The target was the acyl carrier protein from Propionibacteriaceae.

Target sequence: MASTEEIRVDLAEIVNDVAGVAAEDVQLDKSFVDDLGVDSLSMVEIIYACEDKFGVSIPDEDSKNLKTVGDAVAYIERAQA

Starting nanobody sequence: QVQLQESGGGLVQAGGSLRLSCAVSGSFRLIVEEDWYRQAPGKQRELVASLDFFVPPKYADSVKGRFTITRDNAKNTVYLQMNSLKPEDTAVYYCHARVFLRSPGPDAEDYWGQGTQVTVSS

Co-folded model of the target and the binder:
């Protein structure tokens, strides 16, 4: 069972690997698109990488609602529980 | 794999309206982007409107307020409603889609329609 911070750190690595965003900028209150500048192709790749890394399912309808890093971390926490 | 088919082009008087359709068929995992481009003779192809999975629609400045892009998810069809048409809008209009064919698949692929002619007479 990963903590919120453990999930954020792992997510930050994924975002850095996929989109080139500095891992230290990937904070819970940041929007992927508006704050971090992640484009839609990178968002799809990040979501798919999260499914693999965390062993969760993120259906397309749910993925549209993951606007901030915090949204994604919370989703992953609930999906792992 | 994936095919795009445009329809709805034609000849219209300035100030008139047309509605273009782009039907997407085939097998895919996710369409991440659907766009309308246009190309007038002797000019480069330019983006007119973009419909994205994650962000609000975008429009070229020359068409803002006149054109609207929408999607019918049940039909996998995107529409371009073109109002207040001008002679400068005359072009071949192309549908474009960026599609992930499978998961996990790292690469999106680009698909284009064959184009539909729009002619706006003065």
């Amino acid at each position: 069972m990963a903590s919120t911070e453990e999930i954020r750190v792992d997510l930050a690595e994924i975002v850095n690997d996929v989109a080139g965003v500095a891992a230290e900028d990937v904070q819970l209150d940041k929007s992927f698109v508006d704050d971090l500048g992640v484009d839609s192709l990178s968002m799809v790749e990040i979501i798919y990488a999260c499914e693999d890394k965390f062993g969760v399912s993120i259906p397309d309808e749910d993925s549209k609602n993951l606007k901030t890093v915090g949204d994604a971390v919370a989703y992953i926490e609930r999906a792992q529980a | 794999q994936v095919q795009l088919q445009e329809s709805g082009g034609g000849l219209v008087q300035a100030g008139g309206s047309l509605r273009l359709s782009c039907a997407v068929s085939g097998s895919f995992r996710l369409i991440v982007e659907e766009d309308w481009y246009r190309q007038a003779p002797g000019k480069q192809r330019e983006l007119v409107a973009s419909l994205d999975f994650f962000v609000p629609p975008k429009y070229a400045d020359s068409v803002k307020g006149r054109f609207t892009i929408t999607r019918d998810n049940a039909k996998n069809t995107v529409y371009l409603q073109m109002n207040s048409l001008k002679p400068e809008d005359t072009a071949v209009y192309y549908c474009h889609a960026r599609v992930f064919l499978r998961s996990p698949g790292p690469d999106a692929e680009d698909y284009w329609g064959q184009g539909t002619q729009v002619t706006v007479s003065s």

All structures and outcomes here were computed from predicted models of the binding interface, and none was measured.

The first step made two swaps in the binder's CDR3 loop, F to M at position 100 and S to R at position 103. F100 had rested against target L41, V44 and Y48, and S103 against Y48. The predicted consequence was that binding worsened, so the starting design remained the current lead. The variant could not be placed reliably on the target, leaving no contacts to show which swap was responsible.

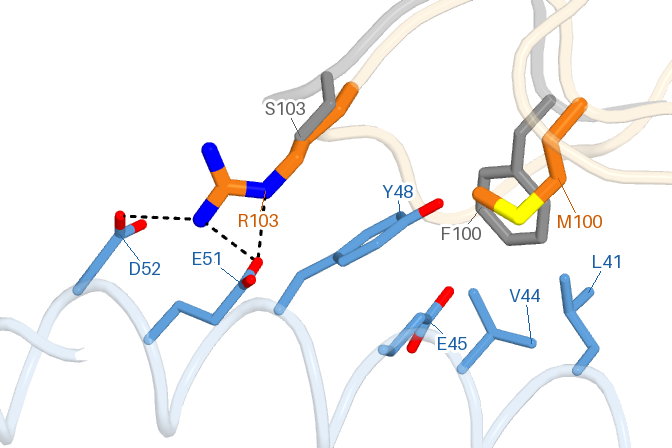
F to M at position 100 and S to R at position 103 near target L41, V44, Y48 and D52, with old side chains gray, new ones orange and target residues blue. Each close-up shows one of several predicted models, with close polar atoms joined by dashes; only those that persist from model to model count as bonds in the text.

Step 2 changed CDR2, with D to H at position 52, F to M at position 53 and V to L at position 55. Binder D52 had hydrogen-bonded to target S40, while F53 had touched target D60 and K64, and V55 target V33. The computed call was far worse. No dependable pose emerged. Losing the aspartate's hydrogen bond may have contributed, but the swaps could not be separated.

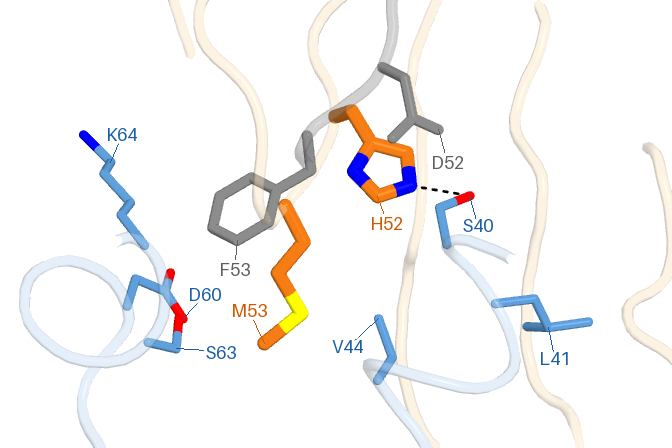
F to M at position 53 and D to H at position 52, with target S40, D60 and K64.

Step 3 combined V to L at position 32 in CDR1 with S to R at position 103 and P to G at position 104. V32 had contacted target S40, L41 and V44, S103 had touched target Y48, and P104 had grazed target D52. The variant's affinity was estimated to be higher than that of the current lead, and all three swaps were carried forward.

R103 stayed against Y48 and formed a salt bridge with target D52. L32 kept S40 and L41, while G104 made no lasting contact. Elsewhere, binder F54 reached target K64 and hydrogen-bonded through its backbone to target K67, although binder R29, L30 and R98 lost some packing. The new charge pair was a plausible source of the gain, but it was not isolated.

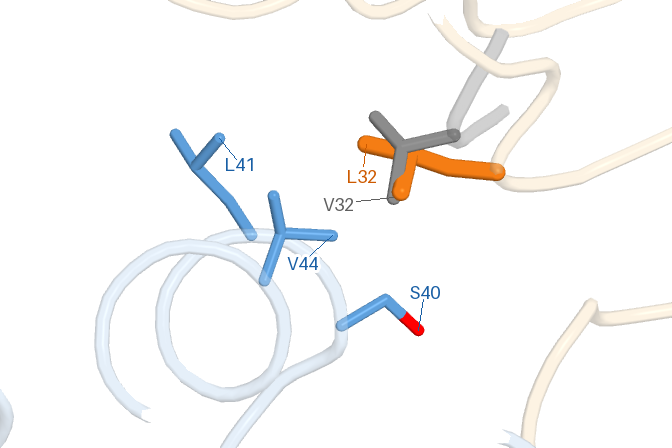
V to L at position 32, with target S40, L41 and V44.

Step 4 was a single swap in CDR2, F to Y at position 54. F54 had lain against target S40, M43, V44 and K64, with its backbone bonded to K67. Put simply, the binder was predicted to stick about as tightly as before, and the swap was not kept. Y54 touched and hydrogen-bonded to target S63 but gave up V44 and the K67 bond, while binder R103 added a salt bridge to target E51. The gains and losses probably cancelled.

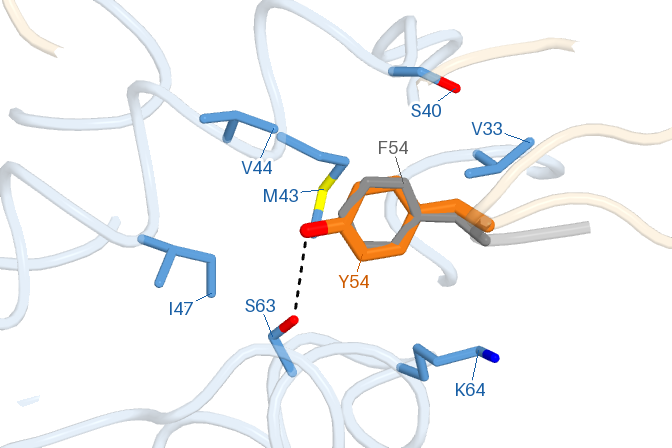
F to Y at position 54, with target S40, M43, V44, S63 and K64.

Step 5 brought R to K at position 29, R to Y at position 103 and D to Q at position 107. R29, in CDR1, had hydrogen-bonded to target Y48 and paired with target D60. R103 had engaged target Y48 and D52, and D107 had touched target L41. Judged against the current lead, the swaps conferred greatly diminished predicted binding. The model found no convincing arrangement, perhaps because both arginines facing acidic target residues were replaced together.

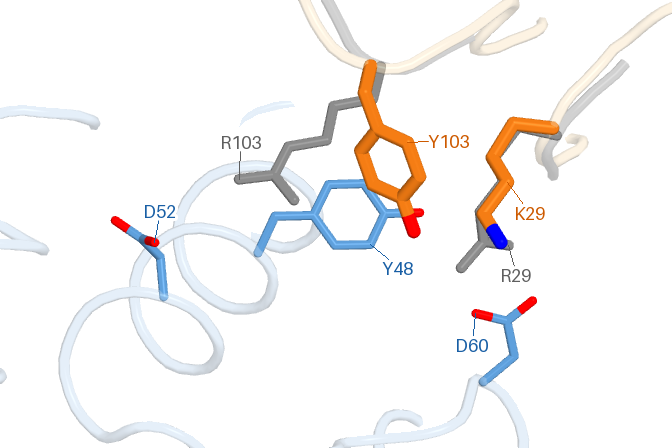
R to Y at position 103 and R to K at position 29, with target Y48, D52 and D60.

Step 6 tried E to R at position 33, V to A at position 55 and R to P at position 103. Binder E33 had lacked a regular partner, V55 had touched target V33, and R103 had held target Y48 and D52. If tested, this variant was expected to come out behind the current lead. P103 still touched Y48, but the salt bridge was gone, neither R33 nor A55 made stable contact, and binder F54 lost its bond to target K67. The shorter side chains at 55 and 103 probably left too little to grip with.

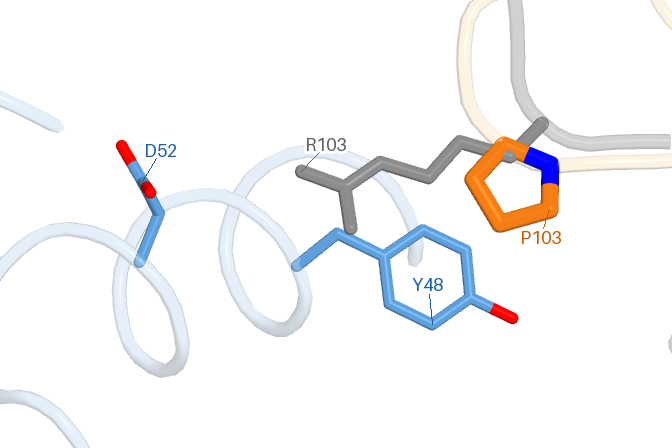
R to P at position 103, with target Y48 and D52.

Step 7 paired F to H at position 54 with R to S at position 103. F54 had covered target S40, M43, V44 and K64, and R103 had met target Y48 and D52. The modelled consequence was that binding worsened sharply. The pose was too uncertain to read. A more polar ring may have suited M43 and V44 poorly, and serine could not supply arginine's charge.

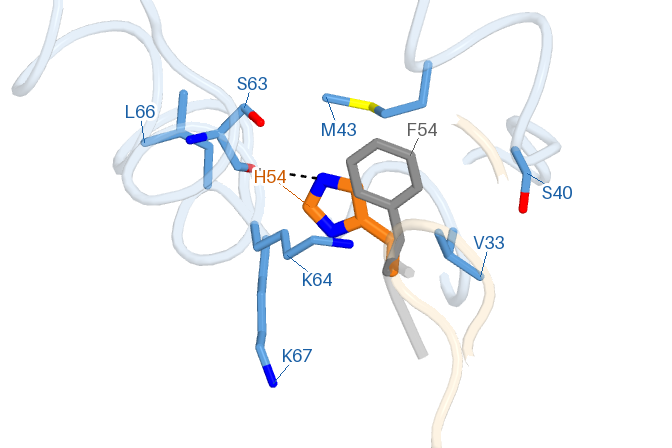
F to H at position 54, with target S40, M43, K64 and K67.

Step 8 made one swap, L to A at position 32, where leucine had contacted target S40 and L41. The computed call was far worse, and the binder had no well-defined position on the target. Because the swap stood alone, it suggested that this site needed more hydrophobic bulk against L41 than a methyl group could offer.

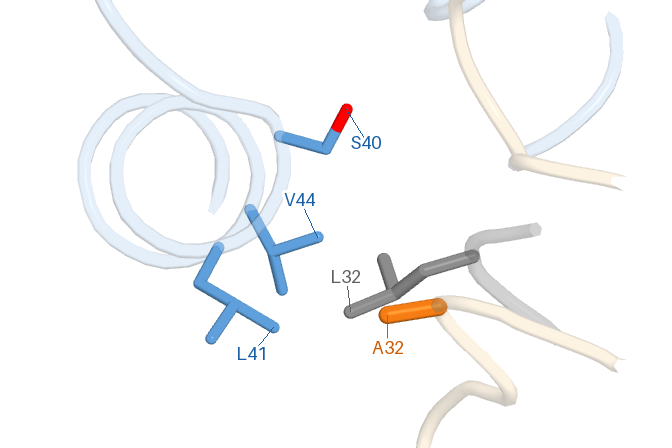
L to A at position 32, with target S40, L41 and V44.

Step 9 combined L to E at position 32 with R to Y at position 103. L32 had sat against target S40 and L41, and R103 against target Y48 and D52. Affinity was estimated to be far lower than that of the current lead. No trustworthy complex was obtained. Placing a carboxylate beside nonpolar L41 and removing the positive charge near target D52 were both likely costs.

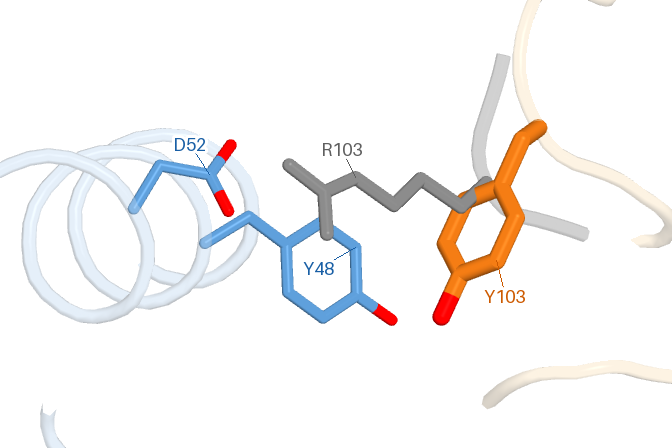
R to Y at position 103, laid onto the earlier design's pose, with target Y48 and D52.

Step 10 tested R to K at position 103 alone. The arginine had leaned on target Y48 and formed a salt bridge with target D52. Put simply, lysine was predicted to make the binder stick less tightly. K103 kept both contacts and even paired with target E51, but binder F54 lost its hold on target K64 and K67. Positive charge alone therefore seemed insufficient, and arginine's broad, flat guanidinium group may have seated the binder better.

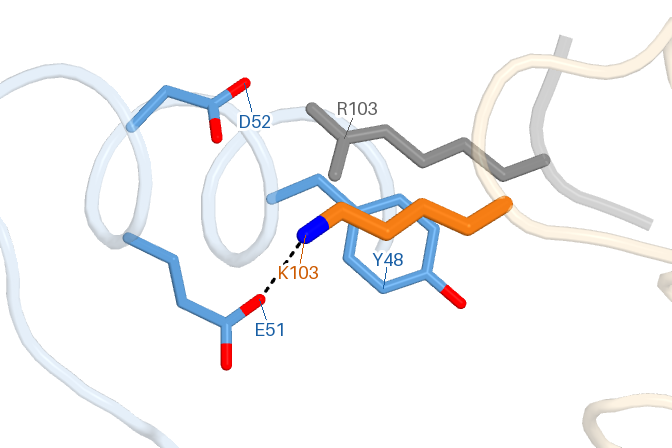
R to K at position 103, with target Y48, E51 and D52.

Step 11 introduced L to I at position 30 and F to K at position 53. L30 had only brushed target V44 and D60, while F53 had rested on target D60 and K64. Against the current lead, the pair conferred much weaker predicted binding, with no reliable contacts to inspect. Replacing an aromatic ring with a positive charge near K64 may have been unfavorable, though the isoleucine could also have mattered.

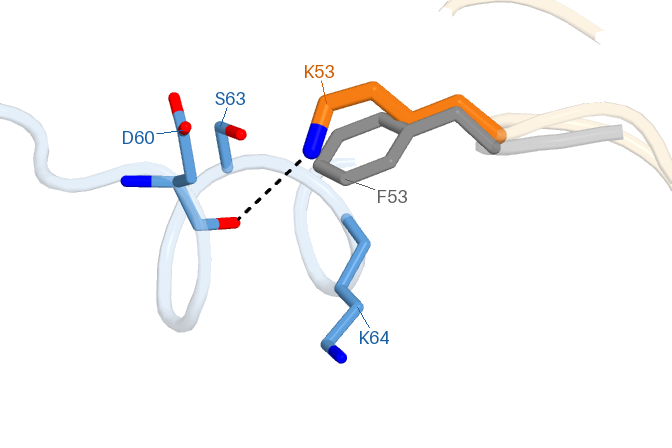
F to K at position 53, with target D60, S63 and K64.

Step 12 was R to N at position 29, whose arginine had made a hydrogen bond to target Y48 and a salt bridge to target D60. In a test, the variant was expected to fall behind the current lead. N29 preserved the hydrogen bond but not the salt bridge. Binder R103 picked up target E51, and binder F54 lost its bond to target K67. The likeliest reason was that a short, neutral amide could not replace the charge pairing with D60.

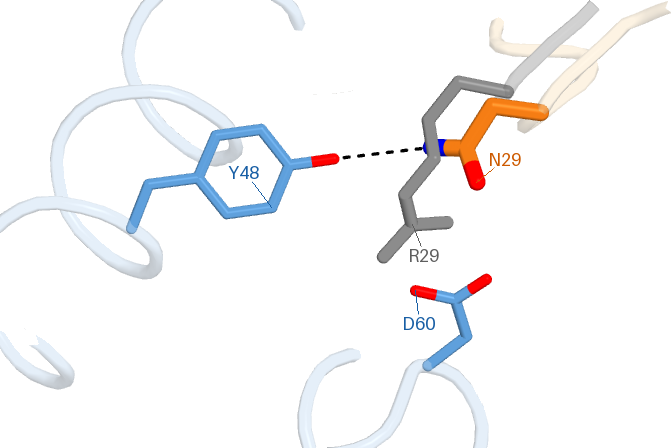
R to N at position 29, with target Y48 and D60.

Step 13 made the swaps L to Y at position 30, L to I at position 32 and F to K at position 54. L30 had skimmed target V44 and D60, L32 had touched target S40 and L41, and F54 had covered target S40, M43, V44 and K64. The predicted consequence was a large loss of binding. The model did not settle on a credible pose. A lysine facing the nonpolar M43 and V44 was one plausible cause among the three swaps.

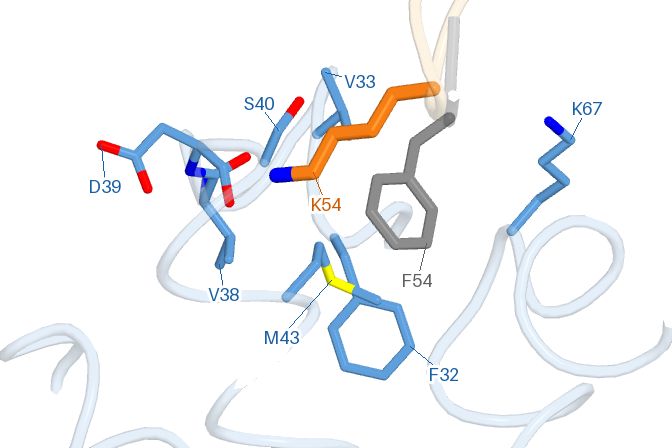
F to K at position 54, laid onto the earlier design's pose, with target V33, S40, M43 and K67.

Step 14 joined V to R at position 55 with F to M at position 100. V55 had touched target V33, and F100 target L41, V44 and Y48. The computed call was better, and both swaps entered the current lead.

R55 kept V33 and added a salt bridge to target D34, while M100 retained V44 and Y48. Binder R103 also paired with target E51, and the bond from binder F54 to target K67 disappeared. Arginine's long stem may have replaced valine's packing while its tip reached the acid, and flexible methionine kept position 100 hydrophobic. Neither could be credited alone, particularly as M100 had also been part of the setback in step 1.

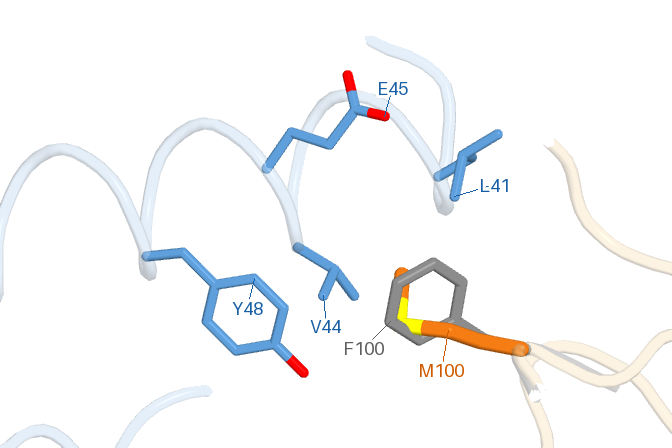
F to M at position 100, with target L41, V44 and Y48.

Step 15 tried R to Y at position 103 and D to W at position 107. R103 had lain against target Y48 and paired with target E51 and D52, whereas D107 had made only glancing contact with target L41. Estimated affinity was far below that of the current lead, and the binder's placement was unresolved. Every variant carrying Y103 had fared this way, which fitted a need for the salt bridges, although tyrosine always came with other swaps.

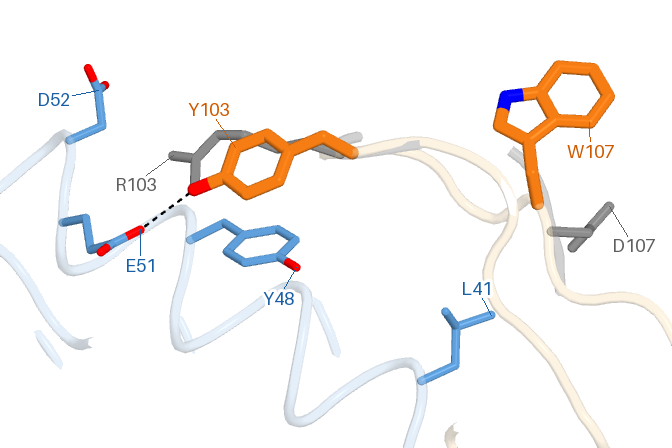
R to Y at position 103 and D to W at position 107, with target L41, Y48, E51 and D52.

Step 16 restored three starting residues, with L to V at position 32, R to V at position 55 and M to F at position 100. L32 had touched target L41, R55 target V33 and D34, and M100 target V44 and Y48. Put simply, the binder was predicted to hold on less tightly. V32 met S40 instead of L41, V55 kept only V33, and F100 touched L41 and V44 but not Y48. Binder R29 also lost its hydrogen bond to target Y48, and binder F54 its contact with target I47. A looser grip on Y48 and the missing D34 salt bridge probably contributed.

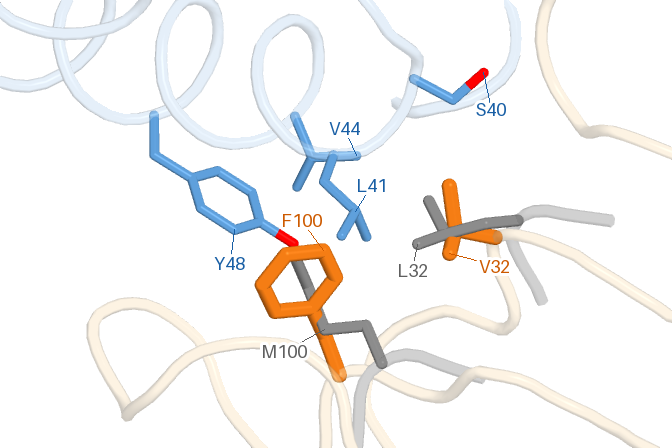
M to F at position 100 and L to V at position 32, with target S40, L41, V44 and Y48.

Step 17 repeated F to Y at position 54, now alongside R55 and M100. Here F54 had contacted target S40, M43, V44 and I47. Judged against the current lead, the swap conferred improved predicted binding and was carried forward. Y54 gave up I47, kept the others, and reached target S63 and K64, with a hydrogen bond to S63. Unlike in step 4, it retained V44 and had no K67 bond to lose, which may explain why the added hydroxyl now gave a net gain.

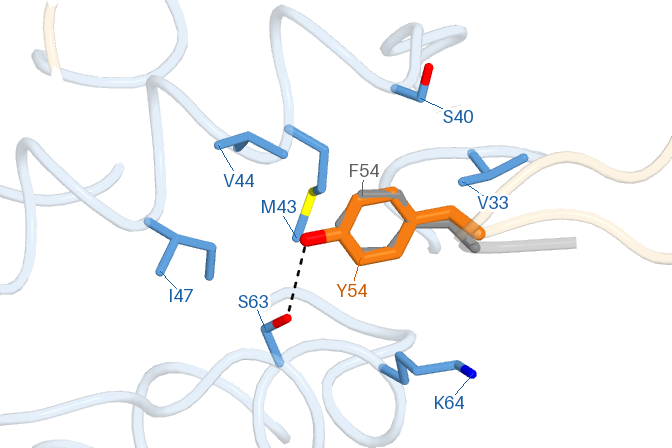
F to Y at position 54, with target S40, M43, V44, I47, S63 and K64.

Step 18 was F to M at position 53, where the ring had rested against target D60 and K64. If tested, the variant was expected to trail the current lead. M53 touched only K64, while binder L30 lost its packing against target D60 and binder Y54 its packing against target S63. The rigid ring seemed to support its neighbors as well as making its own contacts.

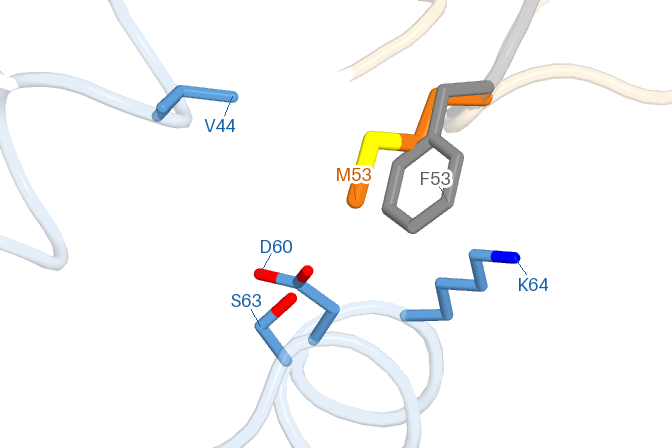
F to M at position 53, with target D60, S63 and K64.

The best design overall was the one from step 17. It carried V to L at position 32, F to Y at position 54, V to R at position 55, F to M at position 100, S to R at position 103 and P to G at position 104. It was predicted to bind far better than the start, with moderate confidence in the modelled interface.

Final sequence: QVQLQESGGGLVQAGGSLRLSCAVSGSFRLILEEDWYRQAPGKQRELVASLDFYRPPKYADSVKGRFTITRDNAKNTVYLQMNSLKPEDTAVYYCHARVMLRRGGPDAEDYWGQGTQVTVSS

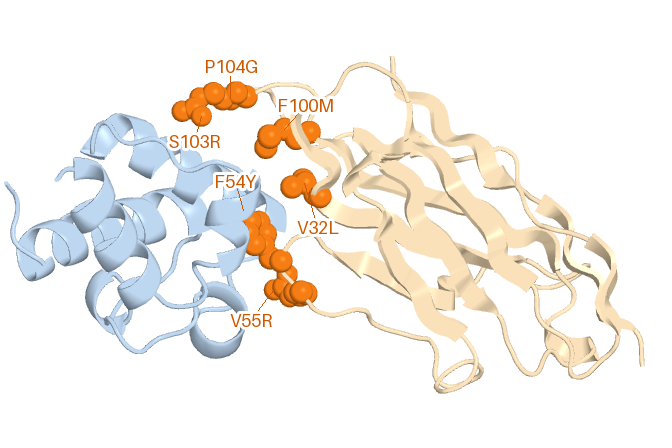
The whole final complex, with the target pale blue, the binder pale orange and the side chains that differ from the start as orange spheres.

The predictions favored a binder that covered the nonpolar helical surface around target L41, M43, V44 and Y48 and paired arginines with the nearby acids. That surface was met by a sizeable aliphatic residue at binder position 32, an aromatic ring at 54 and a hydrophobic side chain at 100. Leucine, tyrosine and methionine served best together, with Y54 also hydrogen-bonding to target S63. Binder R29 paired with target D60, and R103 with target E51 and D52, while both also held Y48. Binder F53 lay against target D60 and K64, and binder D52 hydrogen-bonded to target S40. R55 touched target V33, although its salt bridge to D34 was absent from the final model.

Single swaps argued against shrinking position 32 to alanine, putting neutral asparagine at 29, replacing the ring at 53 with methionine, or even exchanging arginine for lysine at 103. Combined swaps argued, less directly, against charges at 32, 53 and 54 and against uncharged residues at 103. The predicted preference for tyrosine at 54 appeared only once R55 and M100 were present, so a swap that made no difference in one design was worth revisiting in another.